Q: The target is a DUF4258 domain-containing protein from Sphingomonadaceae.

Target sequence: MIGTHYAVNAPMTNHALCRQQQRSIPQAVIDALLDFGERRPAGDGAESVYFTKRTWRRFASYVGVAVKGFERYRSCYVIEARDGTIVTAAFRH

Starting nanobody, numbered sequentially along the chain: QVQLVEYGGGSVQAGGYLRLSCVASGSLSSLYFMGWYRQAPGKERELVASIRSNGYTSYADSVKGRFTISRDNAKNTVYLQMNSLKPEDTAVYYCAAIPRFSYNVKYWGQGTQVTVSS

The predicted pose of the binder on its target:
């Protein structure tokens, strides 16, 4: 599903830039979001999964000093569909 | 590969209860999402309950307050407790899973029949 909207010769667009950001997010960050993140409704039964100060602190406690390599991903979020499908991983703002 | 096997289906009267089990052949730690789907004759398969590896659960509106999903990692098993059953709950119930590092369901059980008589 992810990546099927990229054509080899297509020019870069805002959607393509979002997809490129998504591919730059390590799987470990996505797993951390899914395990620790706060959830809120995102429409059509989907949920946004993201770090708050508290949930980031819990993640940091779990991984210890290794969290220093993850600080730039603190603003990442995931959109999870009702059926658990991961639709989007991106940076906030 | 993971295999999923459902147990606990059967026939009950309306207002009754059943507990379904889904036993995974691999470690549940390799699975992020476990869900129970159901399919009544002539209808599309629908997700009724799900649980994530961190224990977060969600339910279809039609079963909220009546069904409870839970997991027991030591037994590699996910349960669906179904209370206050209605004839509309009659369906084949399927267990499904999304493994870690995957974006969608990859494993399905064979299904177990639940029949609720009025």
């Amino acid at each position: 599903m992810i990546g099927t909207h990229y054509a080899v010769n297509a020019p870069m667009t805002n959607h393509a830039l979002c997809r490129q950001q998504q591919r730059s997010i390590p799987q470990a960050v996505i797993d951390a979001l899914l395990d620790f993140g706060e959830r809120r409704p995102a429409g059509d039964g989907a949920e946004s999964v993201y770090f708050t100060k508290r949930t980031w602190r819990r993640f940091a406690s779990y991984v210890g000093v290794a969290v220093k390599g993850f600080e730039r991903y603190r603003s990442c979020y995931v959109i999870e569909a009702r059926d658990g499908t991961i639709v989007t991983a991106a940076f906030r703002h | 590969q993971v295999q999923l096997v459902e147990y606990g289906g059967g026939s009950v009267q309306a207002g009754g209860y059943l507990r379904l089990s889904c036993v995974a052949s691999g470690s549940l730690s390799s699975l992020y999402f476990m869900g129970w789907y159901r399919q009544a004759p002539g209808k599309e398969r629908e997700l009724v309950a799900s649980i994530r590896s961190n224990g977060y659960t969600s339910y279809a509106d039609s079963v909220k307050g009546r069904f409870t999903i839970s997991r027991d990692n030591a037994k590699n098993t996910v349960y669906l407790q179904m209370n206050s059953l209605k004839p509309e709950d009659t369906a084949v119930y399927y267990c499904a899973a999304i493994p870690r590092f995957s974006y969608n369901v990859k494993y399905w059980g064979q299904g177990t029949q639940v029949t609720v008589s009025s």

A: All structures and outcomes here are computed, with no laboratory measurement behind them.

Q: What happens to predicted affinity when R52->D and F101->L enter the binder together?

A: It falls sharply. In the parent, R52 in CDR2 forms a salt bridge with target E80, despite lying near target R39, and F101 in CDR3 rests against target Q27. The candidate has no reliable placement. Aspartate may repel E80, but the two substitutions cannot be judged separately.

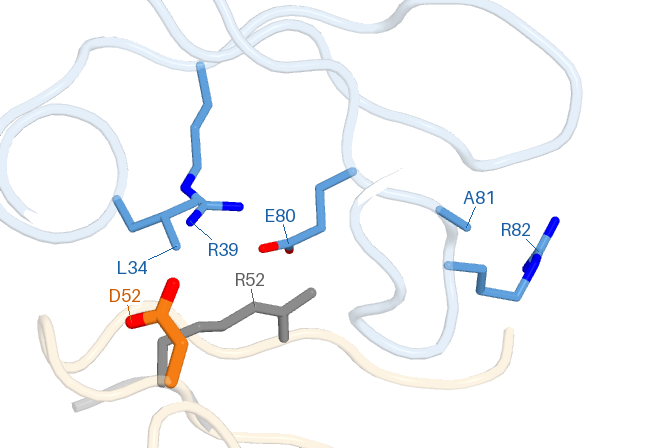
R52->D overlaid on the parent's pose near target R39 and E80, with the old side chain gray, the new one orange and target residues blue. Here and below, any dashes link polar atoms that lie close in one sampled model; a bond that most other predictions lack is treated as absent in the text.

Q: Is the F33->W candidate worth pursuing for binding?

A: Not for binding, which is predicted to stay about the same. Either ring at this CDR1 position lies against target D83 and G84. That loop seems to accommodate a larger aromatic without rewarding it, so the parent keeps F33.

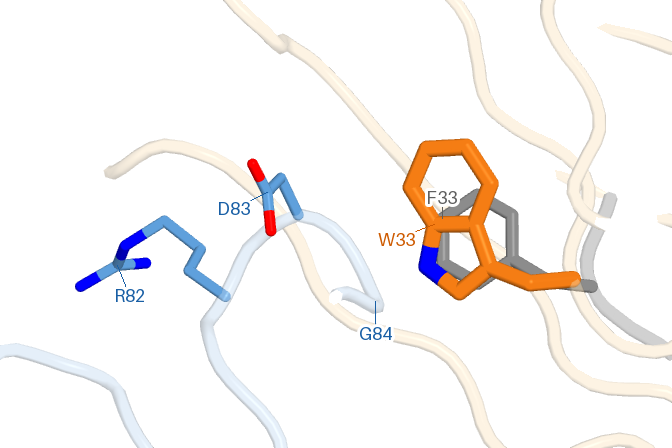
F33->W beside target R82, D83 and G84.

Q: Does Y32->D disrupt association with the target?

A: Yes, severely, in the prediction. Binder Y32 in CDR1 sits against target L34 and E80 and hydrogen bonds to R39 and E80. With aspartate, the docking becomes uncertain. A short, negative side chain probably cannot fill this space and is unwelcome near E80.

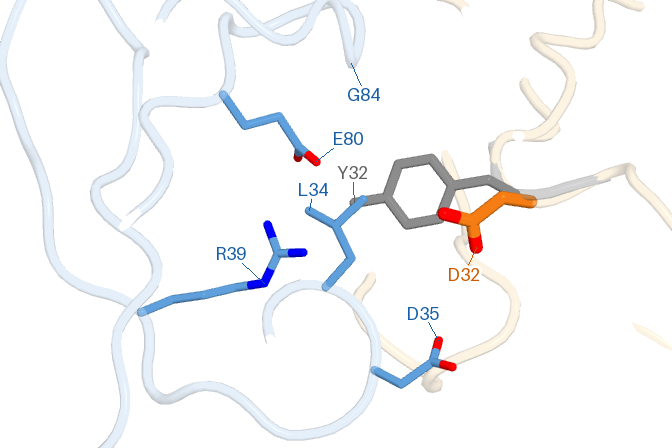
Y32->D overlaid on the parent's pose near target L34, R39 and E80.

Q: Hypothetically, would F101->N make binding worse or better?

A: Neither, by the model. Asparagine gives up the phenylalanine's contact with target Q27 and finds no lasting replacement, which suggests that this contact contributes little. The parent stays.

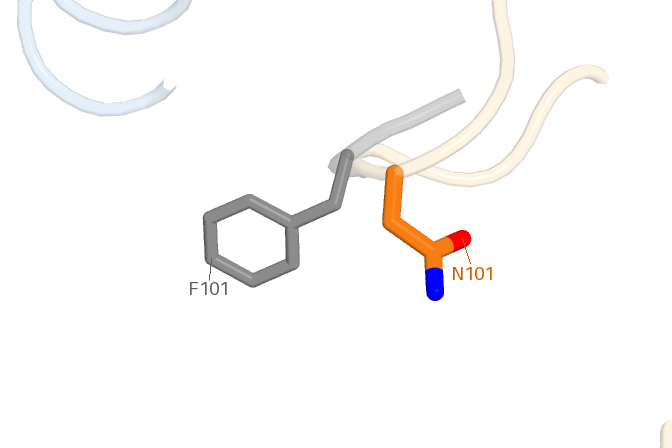
F101->N with the parent overlaid on the candidate's pose and no target residue close enough to draw.

Q: What is your best estimate for Y32->N with F101->T?

A: Binding weakens greatly, by this estimate, and no dependable complex emerges. Since binder position 101 has just tolerated a small polar residue, suspicion falls on position 32. Asparagine can hydrogen bond but may be too short to reach target E80 as tyrosine does.

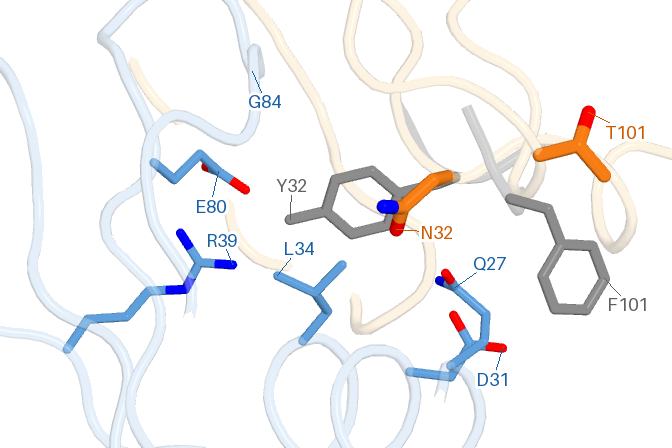
Y32->N and F101->T overlaid on the parent's pose near target Q27, L34, R39 and E80.

Q: How does affinity respond to F101->P?

A: Predicted affinity falls, and the binder's placement becomes doubtful. Losing the contact with target Q27 is an unlikely cause, since asparagine loses it harmlessly. Proline restricts the backbone and may distort CDR3, where neighbouring R100 and Y103 engage the target.

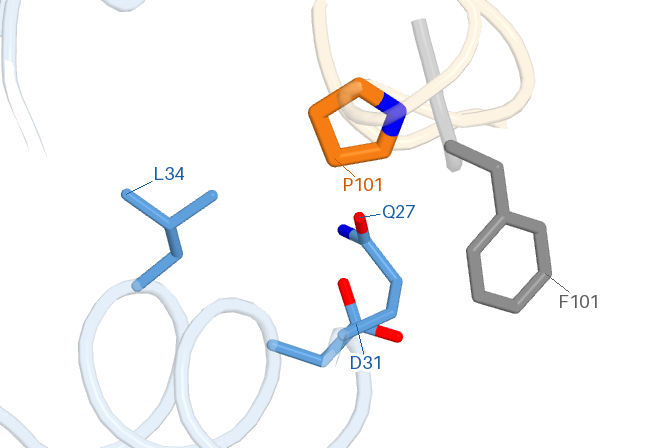
F101->P overlaid on the parent's pose near target Q27, D31 and L34.

Q: Is a candidate with Y32->G and S53->E worth pursuing?

A: No, it is predicted to bind worse, without a clear docking position. Glycine removes the side chain that meets target L34, R39 and E80. In CDR2, S53 hydrogen bonds to target D35, and glutamate would bring a like charge there. Either could be responsible.

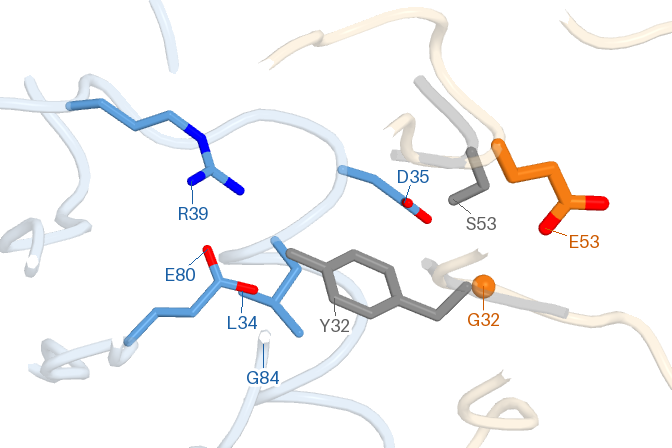
Y32->G and S53->E near target L34, D35, R39 and E80.

Q: Does R52->F disrupt the association?

A: Yes, the model shows major disruption and cannot settle on a complex. Phenylalanine removes the like-charge pairing with target R39, but also the salt bridge to target E80. This single substitution suggests that the bridge matters more than the repulsion.

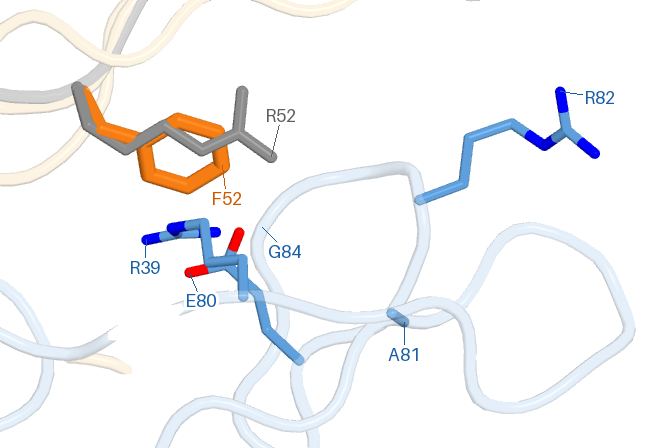
R52->F overlaid on the parent's pose near target R39, E80 and R82.

Q: Would F33->H make the binder worse or better?

A: Much worse, as predicted, with no trustworthy pose. Phenylalanine and tryptophan both cover target D83 and G84. Histidine is smaller and more polar, so this spot may need a broad hydrophobic ring.

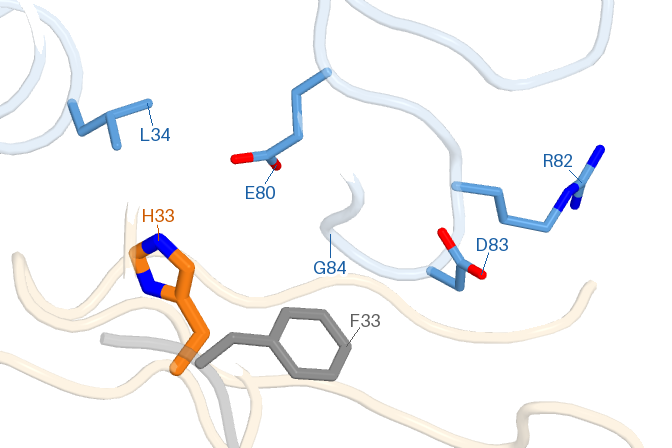
F33->H overlaid on the parent's pose near target D83 and G84.

Q: Do you estimate that Y32->Q with R52->E strengthens, weakens or preserves binding?

A: Weakens it greatly, by this estimate, leaving the docking unresolved. Both original side chains engage target E80. Glutamine may not reproduce the tyrosine's contacts, while glutamate puts a negative charge where the salt bridge needs a positive one. Their separate costs are unknown.

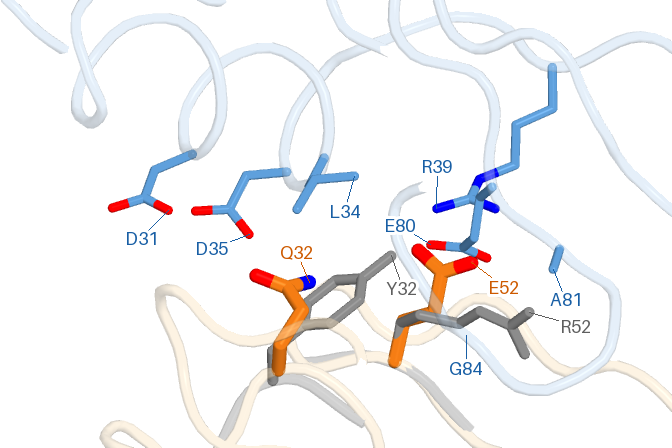
Y32->Q and R52->E overlaid on the parent's pose near target L34, R39 and E80.

Q: What happens to affinity with R100->L?

A: Predicted affinity drops steeply. R100 in CDR3 forms a salt bridge with D35 on a target helix, and the leucine candidate finds no convincing placement. Leucine offers neither a charge nor a hydrogen bond donor, probably leaving that carboxylate without a partner it needs.

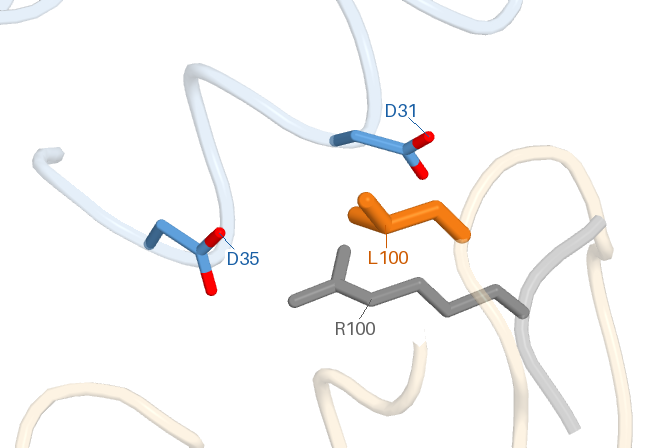
R100->L near target D31 and D35.

Q: Is F101->G with Y103->T worth pursuing?

A: Yes, it is predicted to bind better and becomes the parent. G101 only grazes target Q27 and D31. T103 keeps the tyrosine's backbone-to-backbone hydrogen bond and side-chain contact with target I86. These contacts do not explain the gain. Less bulk may let CDR3 settle more easily, but neither substitution can take the credit alone.

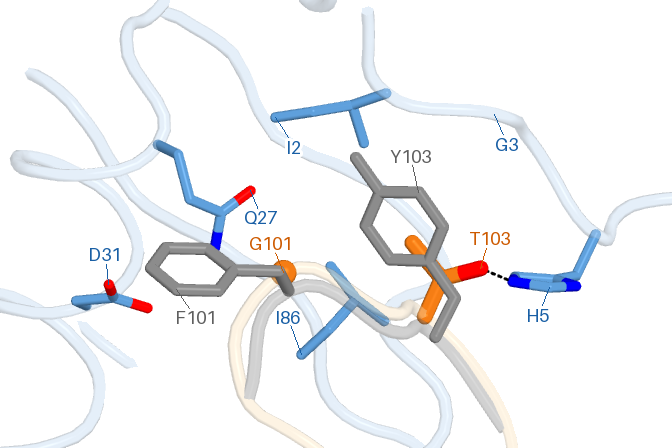
F101->G and Y103->T near target Q27, D31 and I86.

Q: Does Y56->V with R100->N disrupt association?

A: Yes, badly, according to the model, and the pose becomes unreliable. Y56 in CDR2 lies against target R39 and E47 and hydrogen bonds to E47, a bond valine's side chain cannot make. Asparagine at 100 gives up the salt bridge to target D35 and has less reach. Both losses could contribute.

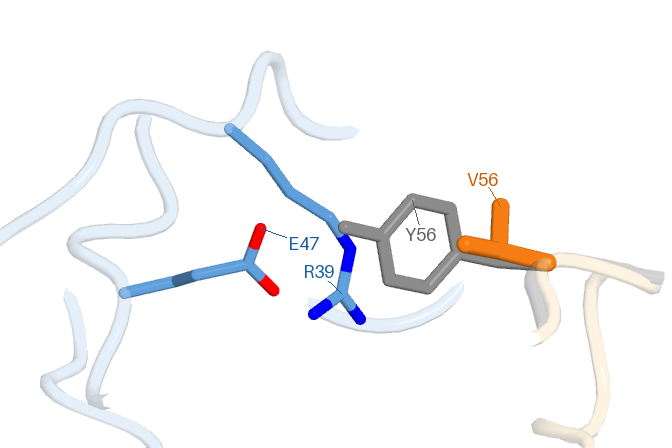
Y56->V overlaid on the parent's pose near target R39 and E47.

Q: Hypothetically, would M34->V in the binder make binding worse or better?

A: Better, in the prediction, and this candidate is the new parent. Neither residue at this CDR1 position keeps a steady contact with the target, so the contacts offer no explanation. Valine might help support the neighbouring Y32 and F33.

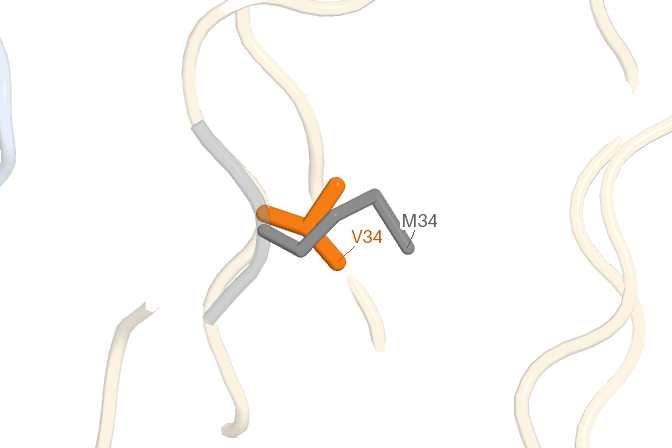
M34->V, with no target residue close enough to draw.

Q: What is your best estimate for G101->W?

A: It weakens binding, by this estimate. Glycine brushes target Q27 and D31, whereas tryptophan only skims Q27. The large ring gains no real interface and may cost the loop some freedom, so G101 stays.

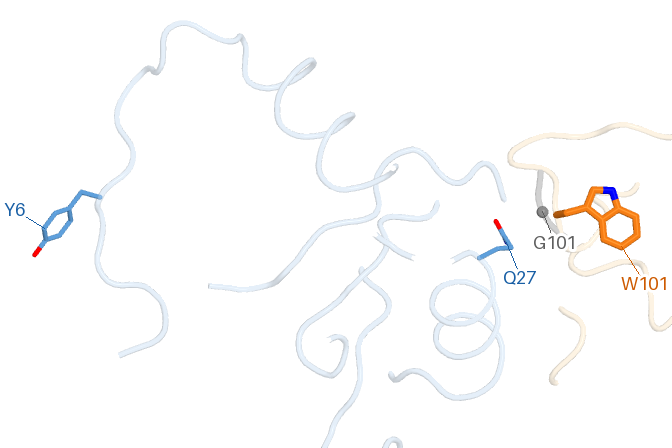
G101->W near target Y6 and Q27.

Q: What does Y32->F do to affinity?

A: Predicted affinity falls a long way, and the docking turns uncertain. Phenylalanine keeps the ring but lacks the hydroxyl that bonds to target R39 and E80. Hydrophobic contact with target L34 therefore seems insufficient without a polar group at the tip.

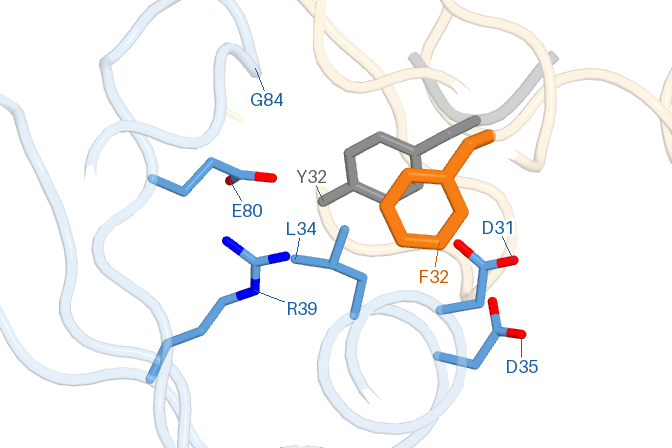
Y32->F near target L34, R39 and E80.

Q: Is Y56->F with T103->N worth pursuing?

A: No, it is expected to bind far worse. F56 still lies against target R39 but loses both the contact and the hydrogen bond with E47. N103 keeps the backbone bond to target I86 but no longer nestles against it. Either the missing hydroxyl or the lost nonpolar contact could matter.

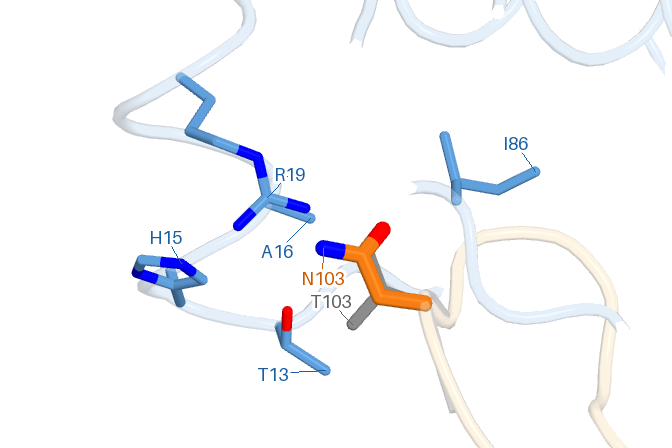
T103->N near target H15, R19 and I86, with the parent overlaid on the candidate's pose.

Q: Does Y32->R with R100->Y disrupt association?

A: No, association is predicted to improve, and both pass into the parent. R32 gives up the tyrosine's bond to target R39 but forms a salt bridge with E80, bonds to the G84 backbone and lies against L34 and I86. Like tyrosine, it offers a long side chain ending in a donor.

Y100 trades the arginine's salt bridges with target D31 and D35 for hydrogen bonds to D35 and the G3 backbone, and its ring contacts G3, H5, D31 and D35. Binder S53 also gains a backbone bond to target M1. Position 100 thus seems able to do without charge if it still reaches D35, though neither substitution is tested alone.

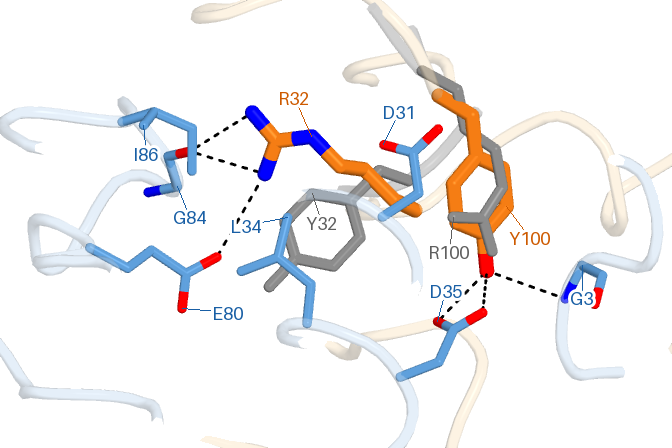
Y32->R and R100->Y near target G3, D31, D35, E80, G84 and I86.

Q: Would F33->H with S53->L make binding worse or better?

A: Far worse, by the model. H33 still touches target D83 and G84, but L53 loses serine's bonds to D35 and M1. Binder N54 loses its bond to the D35 backbone and Y100 lets go of target G3, while G101 gains a backbone bond to target D31. Leucine may unsettle this polar network, but histidine is also suspect, having been harmful alone.

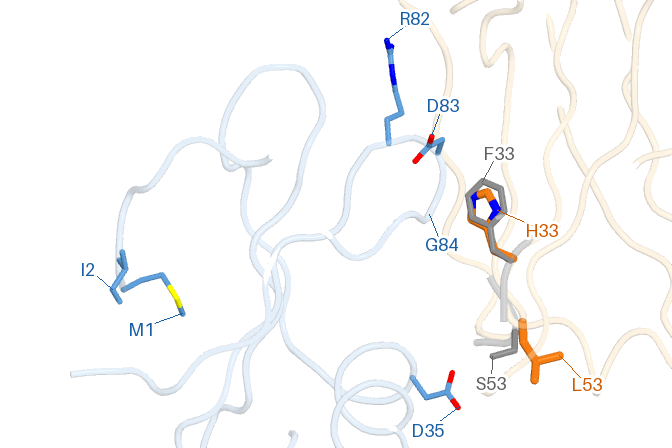
F33->H and S53->L near target M1, D35, D83 and G84.

Q: Which design comes out best overall?

A: The one carrying Y32->R, M34->V, R100->Y, F101->G and Y103->T. It is predicted to bind far better than the start, with a confidently modelled interface.

Final sequence: QVQLVEYGGGSVQAGGYLRLSCVASGSLSSLRFVGWYRQAPGKERELVASIRSNGYTSYADSVKGRFTISRDNAKNTVYLQMNSLKPEDTAVYYCAAIPYGSTNVKYWGQGTQVTVSS

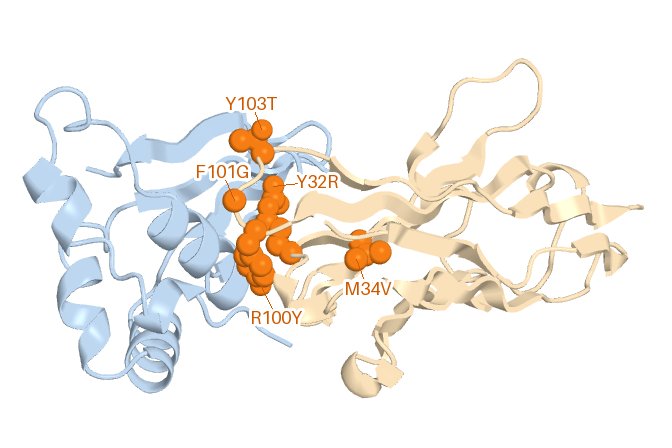
The final complex, with the target pale blue, the binder pale orange and side chains that differ from the start as orange spheres.

Q: What does this target want from a binder?

A: The predictions favor well-placed partners for its acidic residues. Target E80 is met by arginine at binder position 52 and a long hydrogen bond donor at 32, either tyrosine or, alongside Y100, arginine. Target D35 is met by serine at 53 and a far-reaching donor at 100, either arginine or, alongside R32, tyrosine. Y56 supplies a hydroxyl for target E47, though it is only changed in pairs.

Binder position 33 favors phenylalanine or tryptophan over target D83 and G84, and position 103 keeps a backbone bond to target I86. The best design also has glycine at 101 and valine at 34, neither making substantial contact.

The predictions argue against acidic residues facing E80 or D35, short side chains at 32, purely nonpolar ones at 32, 52 or 100, histidine at 33, and proline or tryptophan at 101.